# Side-chain preferences of a minibinder against a Flavobacteriales DUF4259 protein

A site that mixes nonpolar and charged groups asks a binder to cover the former without stranding the latter away from water or a partner. This site, on a DUF4259 domain-containing protein from Flavobacteriales, placed leucines and aromatic rings beside arginine, lysine and several amides. Everything said here about structure and binding came from computational prediction rather than measurement.

Target sequence: MGAWGYKNFENDTAADWFAELKESPDKELVIPYLTKILDEDDFIDDEESFITLAILEALSGRLKLISTDYILPQLESLDTILLAQMVIKASKKILFFKEHSEVRELWEESDEYHQWFNYQVSLIMKLDNFYSNYNFVDEENNDPVIEEEWTKYIKTNFS

Starting 64-residue minibinder: PTEAEIEAVGREAEAAIANPQPRPLYEVVDKILNLISLAEDAESEEALESIQDRVYAEFQRDNQ

A model of the two together, with the target as the first chain:
């Protein structure tokens, strides 16, 4: 999979995607990856997952929640609140859709699995906390089982 | 960004802080971050980052 570390831009897929996005910033290079993850009922492919996690990191960088060189550019006609909601949901699904997430299964074979997993959790937590005053109730929760697993994990490991 | 644009977003940020509601606060964050990305000098960037810090203080209250 062309990865040299567990952070979200330490792979060829994310690096190539980001280069394209920087050259031509367009929400059509972002949103379709997220909707594919969110709409998937069976199996989440690794390409969409690498790019979704890259979006998670780049948005966290744009919002200054982490220090990174990979800053998500301004995307015209895209509500950043909506984008954050989609990224949070898709990222939780990648981590918690057990036995149906290809990238998770690949990382589970690595000595860096827990570092990778908890890195993603920390990014999701920072976004979730940053938007904690905003009520996302107007949109349906697509995956209540995933949200339950997320809540349990946070309570057990980050309380 | 021009000095006028920085002053305008600063006034919008002050208004959002004075009467904090979630959506206006998050919207002004997005405007500030966009202007930071367009800044061509350190003075503009520092001014915008100062405005950003004030807005972010509203999001980091311990008793939320």
């Amino acid at each position: 999979m062309g990865a040299w570390g567990y952070k979200n831009f330490e792979n060829d897929t994310a690096a190539d995607w980001f280069a394209e996005l920087k050259e031509s910033p367009d929400k059509e290079l972002v949103i379709p990856y997220l909707t594919k993850i969110l709409d998937e009922d069976d199996f989440i492919d690794d390409e969409e997952s690498f790019i979704t996690l890259a979006i998670l990191e780049a948005l966290s960088g744009r919002l200054k929640l982490i220090s990174t060189d990979y800053i998500l550019p301004q995307l015209e006609s895209l509500d950043t609140i909506l984008l954050a909601q989609m990224v949070i949901k898709a990222s939780k699904k990648i981590l918690f859709f057990k036995e149906h997430s290809e990238v998770r299964e690949l990382w589970e074979e690595s000595d860096e699995y827990h570092q990778w997993f908890n890195y993603q959790v920390s990014l999701i937590m920072k976004l979730d906390n940053f938007y904690s005053n905003y009520n996302f109730v107007d949109e349906e929760n697509n995956d209540p089982v995933i949200e339950e697993e997320w809540t349990k994990y946070i309570k057990t490991n980050f309380s | 960004p021009t000095e006028a644009e920085i002053e305008a977003v600063g006034r919008e940020a002050e208004a959002a802080i004075a009467n904090p509601q979630p959506r206006p606060l998050y919207e002004v964050v997005d405007k500030i971050l966009n202007l930071i990305s367009l800044a061509e000098d350190a003075e503009s960037e520092e001014a915008l980052e100062s405005i950003q810090d004030r807005v972010y203080a509203e999001f980091q209250r311990d008793n939320q």

The binder met the site with helices 2 and 3. Each step edited the current lead, initially the starting design, and was compared with it. Residues belong to the binder unless assigned to the target.

1. Q52→E changed a helix 3 glutamine that grazed target L63 and K64. The predicted effect was negative, and the edit was dropped. No reliable pose emerged to show why an acid fared poorly so near a lysine.

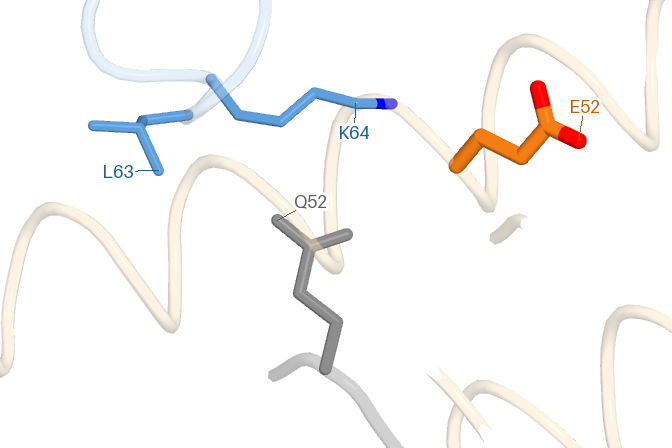
Q52→E overlaid on the earlier pose, with the old side chain gray, the new one orange, and target L63 and K64 blue. In every panel, a dashed line is a polar contact in that particular model; the discussion ignores those that don't recur across predictions.

2. L33→E replaced a helix 2 leucine resting against target R62 and L63. Predicted affinity was far lower, so leucine stayed. The variant could not be placed with confidence, but the nearby arginine apparently did not compensate for lost nonpolar contact.

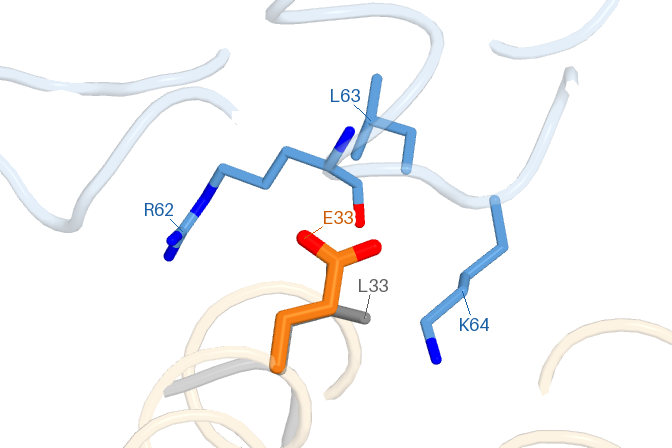
L33→E overlaid on the earlier pose, beside target R62, L63 and K64.

3. P22→N and L33→D altered two helix 2 residues, the proline lying against target N133 and Y134 and the leucine against target R62 and L63. The pair was computed to be strongly unfavorable and was discarded. Its geometry was uncertain; an acid at 33 echoed step 2, though the proline's share could not be separated.

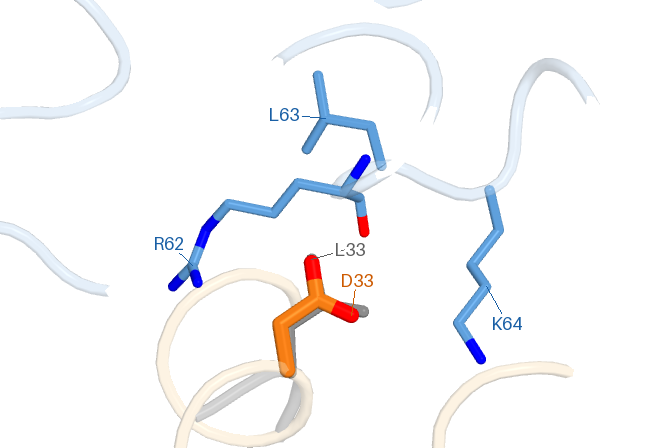
L33→D superimposed on the earlier pose, with target R62, L63 and K64.

4. R23→Y exchanged a helix 2 arginine that formed a salt bridge with target D79 and both touched and hydrogen-bonded to target Y134. By the model, the variant was less likely to bind, and arginine remained. Losing the charge pair may have mattered, although no dependable pose confirmed it.

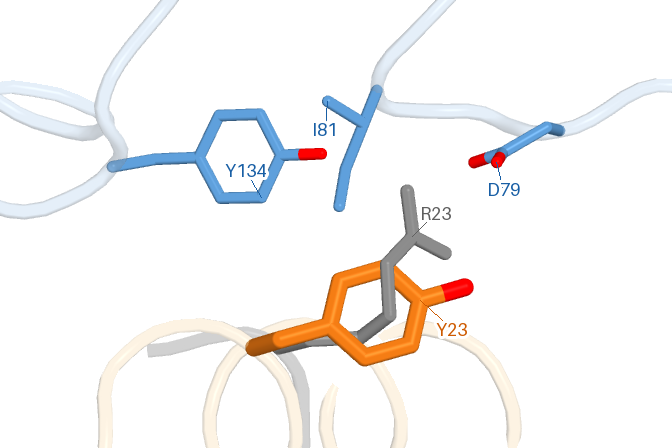
R23→Y near target D79, I81 and Y134.

5. L33→K put a positive charge where leucine met target R62 and L63. The predicted effect was strongly negative, leaving the current lead unchanged. Placement was uncertain, but the failure of both charges suggested a need for nonpolar surface here.

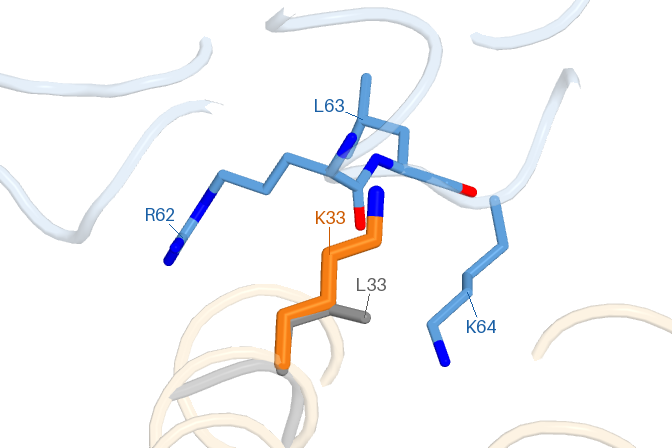
L33→K overlaid on the earlier pose, next to target R62, L63 and K64.

6. L33→S shortened the side chain against target R62 and L63, while E49→L removed a helix 3 salt bridge to target K64. Predicted affinity was lower, and neither edit was kept. Without a trustworthy pose, lost packing and lost charge pairing both remained plausible causes.

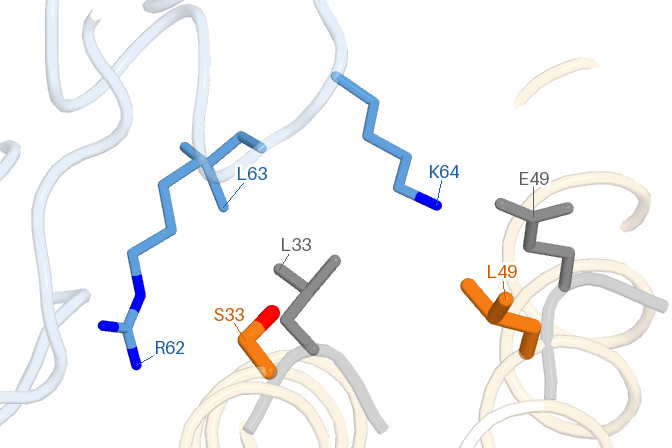
L33→S and E49→L with target R62, L63 and K64.

7. Q52→L replaced the glutamine that brushed target L63 and K64. The edit was computed to be favorable and entered the current lead. L52 settled against target K64, probably because leucine suited the hydrocarbon stretch of the lysine better than glutamine or glutamate did.

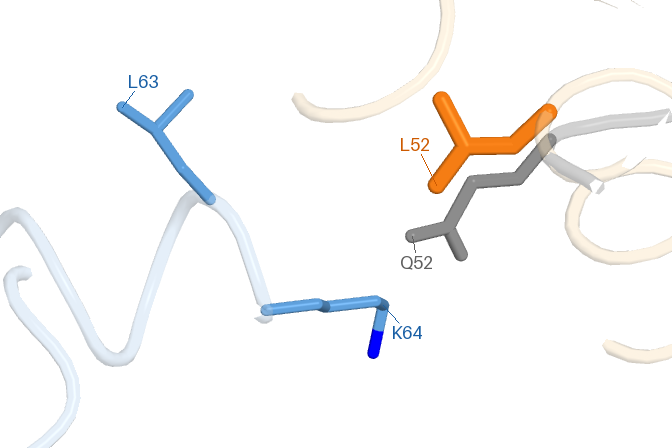
Q52→L beside target L63 and K64.

8. R23→K changed the partner of target D79 and Y134. With it, Y26→L replaced a helix 2 tyrosine that nestled among target I81, F130, Y131 and Y134 and hydrogen-bonded to the target backbone at F130 and N133. The model rated this variant far less likely to bind, and it was set aside. No pose was secure; losing the well-connected ring was a plausible cause, but neither edit was isolated.

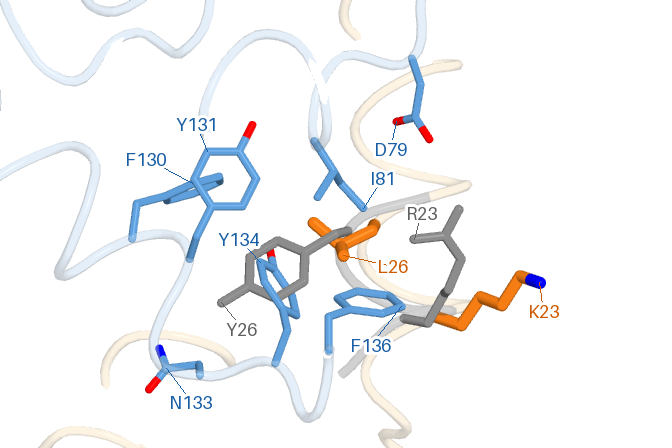
Y26→L and R23→K among target D79, I81, F130, Y131, N133, Y134 and F136.

9. F59→I exchanged a helix 3 ring that leaned on target F130. Predicted affinity was far higher, and the edit was carried forward. I59 kept that contact, while the D62 backbone gained a hydrogen bond to target N133, and N63 bonded to target N133 and the backbone of target N129. The smaller side chain may have let the end of the helix approach more closely.

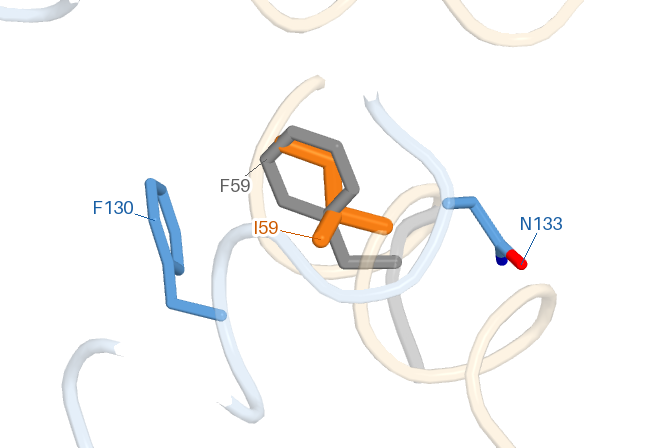
F59→I with target F130 and N133.

10. R23→F replaced an arginine that, in the current lead, simply lay against target Y134. The predicted effect was negative, so arginine was retained. F23 touched the same ring, leaving the result unexplained by contacts, though it agreed with step 4 in disfavoring an aromatic residue here.

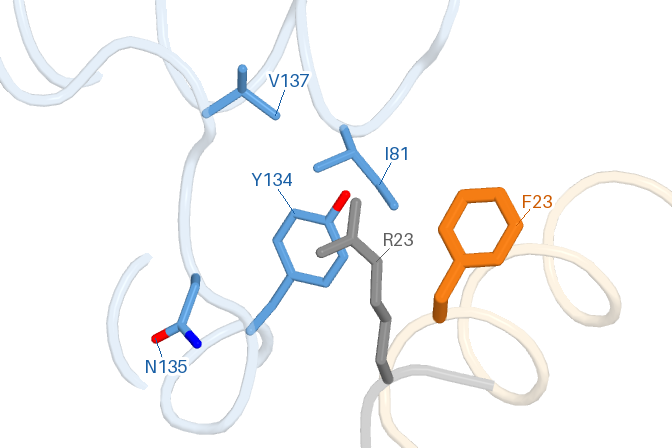
R23→F near target I81, Y134, N135 and V137.

11. Y26→H altered the tyrosine that contacted target I81, F130, Y131 and Y134 and hydrogen-bonded to the backbone of target F130. This was computed to be highly unfavorable and was not adopted. The pose was unresolved, but the shorter, more polar histidine probably could not match tyrosine's packing or the reach of its hydroxyl.

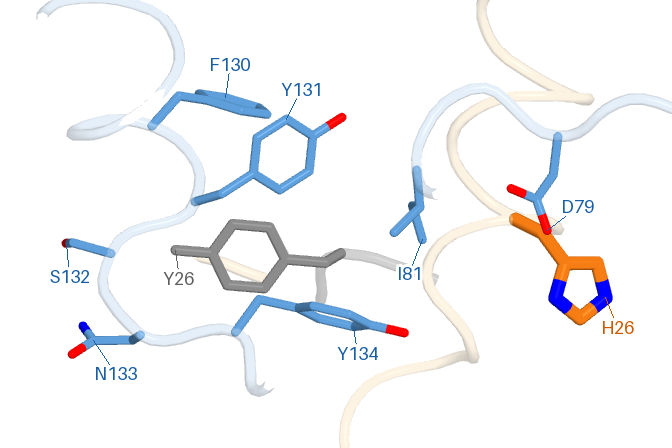
Y26→H overlaid on the earlier pose, among target D79, I81 and F130 through Y134.

12. E49→W enlarged a residue that by now only skimmed target K64. Predicted affinity was essentially unchanged, and the current lead stood. W49 lay against target K64, but L52 lost its contact with that lysine, suggesting that one interaction had been traded for another.

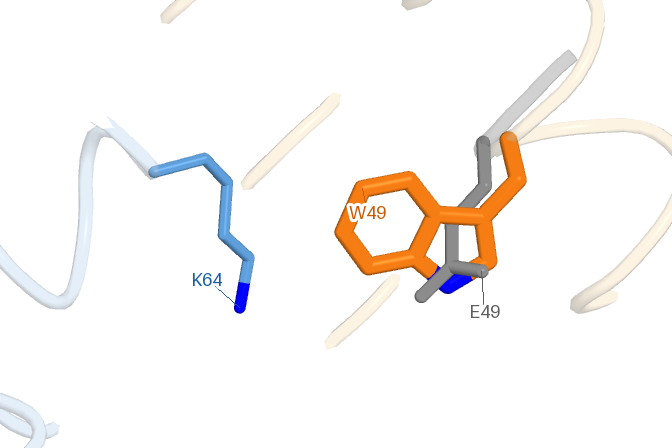
E49→W beside target K64.

13. L33→W introduced a large ring where leucine touched target R62 and L63. Binding became less likely, by the model, and leucine stayed. W33 kept contact with target R62 but lost target L63, while Y56 gained contact with target K64. Shape therefore seemed to matter alongside nonpolar character.

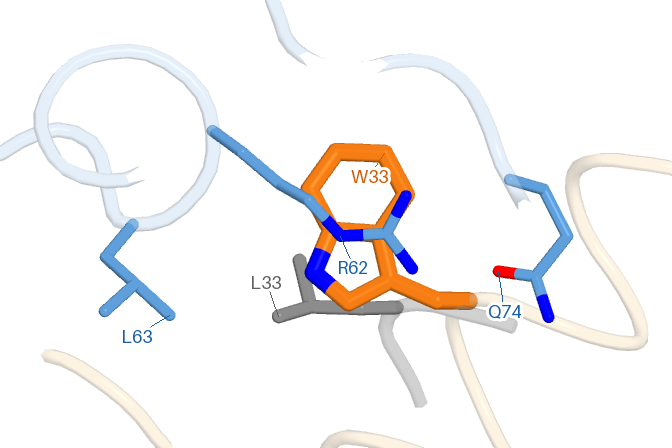
L33→W with target R62, L63 and Q74.

14. S37→D on helix 2 and E49→D on helix 3 changed residues in marginal contact with target Q74 and K64, respectively. Predicted affinity was much lower, and the pair was rejected. No reliable pose was obtained, and such light original contacts did not explain the loss.

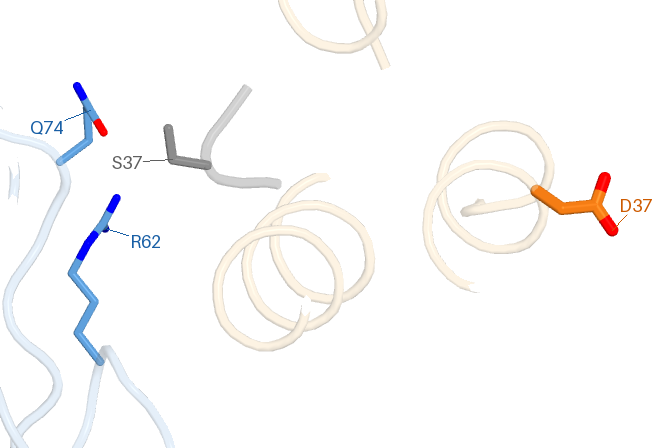
S37→D superimposed on the earlier pose, near target R62 and Q74.

15. R23→M and L33→Y replaced the arginine against target Y134 and the leucine against target R62 and L63. Their predicted effect was strongly negative, so neither was retained. The arrangement was uncertain; tyrosine may have fitted poorly, as tryptophan seemed to, but methionine could also have contributed.

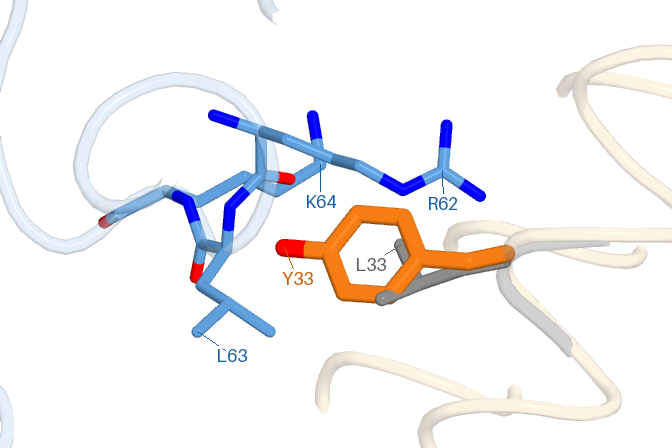
L33→Y overlaid on the earlier pose, beside target R62, L63 and K64.

16. N34→R replaced a helix 2 asparagine that hydrogen-bonded to target R62 and Q74 and rested on the latter, while S37→D changed the serine grazing target Q74. Computed to be favorable, the pair joined the current lead. R34 lay along target Q74, and D37 formed a salt bridge with target R62. That bridge plausibly helped, but S37→D had also appeared in step 14, and neither edit could be credited alone.

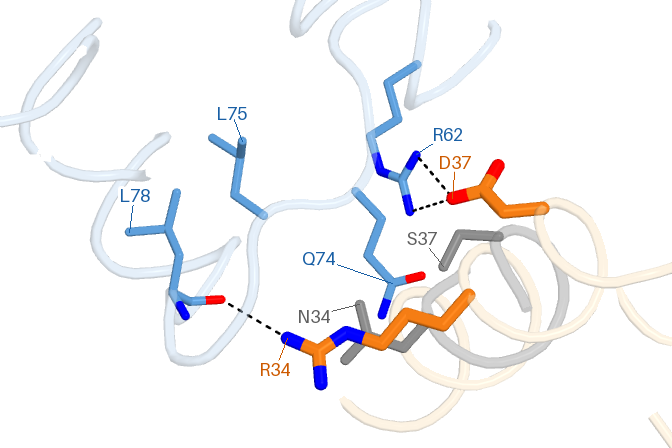
N34→R and S37→D with target R62, Q74, L75 and L78.

17. N63→A removed a helix 3 amide that hydrogen-bonded to target S132 and N133 and the backbone of target N129. Predicted affinity was lower, and asparagine was kept. A63 scarcely reached those residues, and a new contact between V29 and target F130 apparently did not offset the lost bonds.

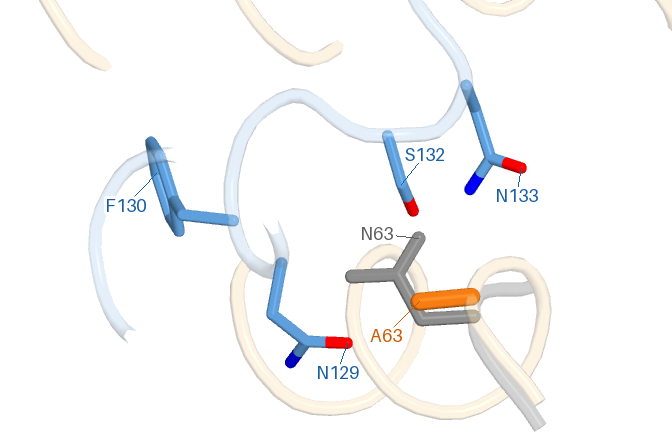
N63→A near target N129, F130, S132 and N133.

The best design was that of step 16, carrying N34→R, S37→D, Q52→L and F59→I. By the model, it was far more likely to bind than the starting design, and its interface was predicted with confidence.

Final sequence: PTEAEIEAVGREAEAAIANPQPRPLYEVVDKILRLIDLAEDAESEEALESILDRVYAEIQRDNQ

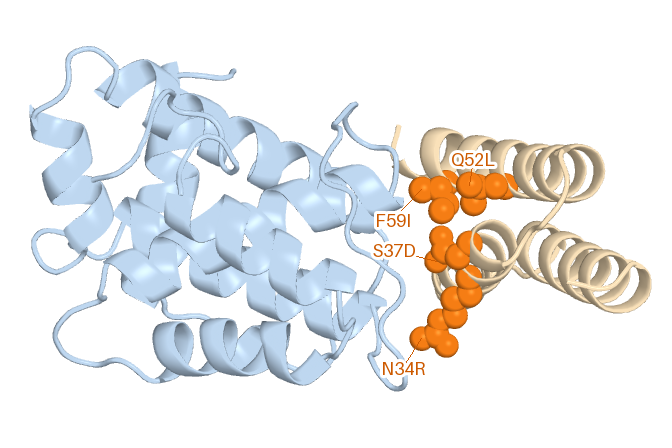
The final complex, with the target pale blue, the binder pale orange, and side chains differing from the start as orange spheres.

On helix 2, the predictions favored tyrosine at 26, packed among target F130, Y131 and Y134 and bonded to the target backbone, and leucine at 33, against target R62. They preferred arginine at 23, beside target Y134, and R34 with D37 as a pair facing target Q74 and R62. On helix 3, they favored aliphatic side chains, leucine at 52 against target K64 and isoleucine at 59 against target F130, followed by a hydrogen-bonding amide at 63. P22, D30 and Y56 also formed part of the modelled interface, but their individual importance was untested.

The predictions argued against either charge or a bulky ring at 33, histidine at 26, aromatic residues at 23, glutamate at 52 and alanine at 63. Tryptophan at 49 brought no computed gain. Overall, they favored nonpolar side chains of well-matched size, flanked by polar groups with specific partners on the target.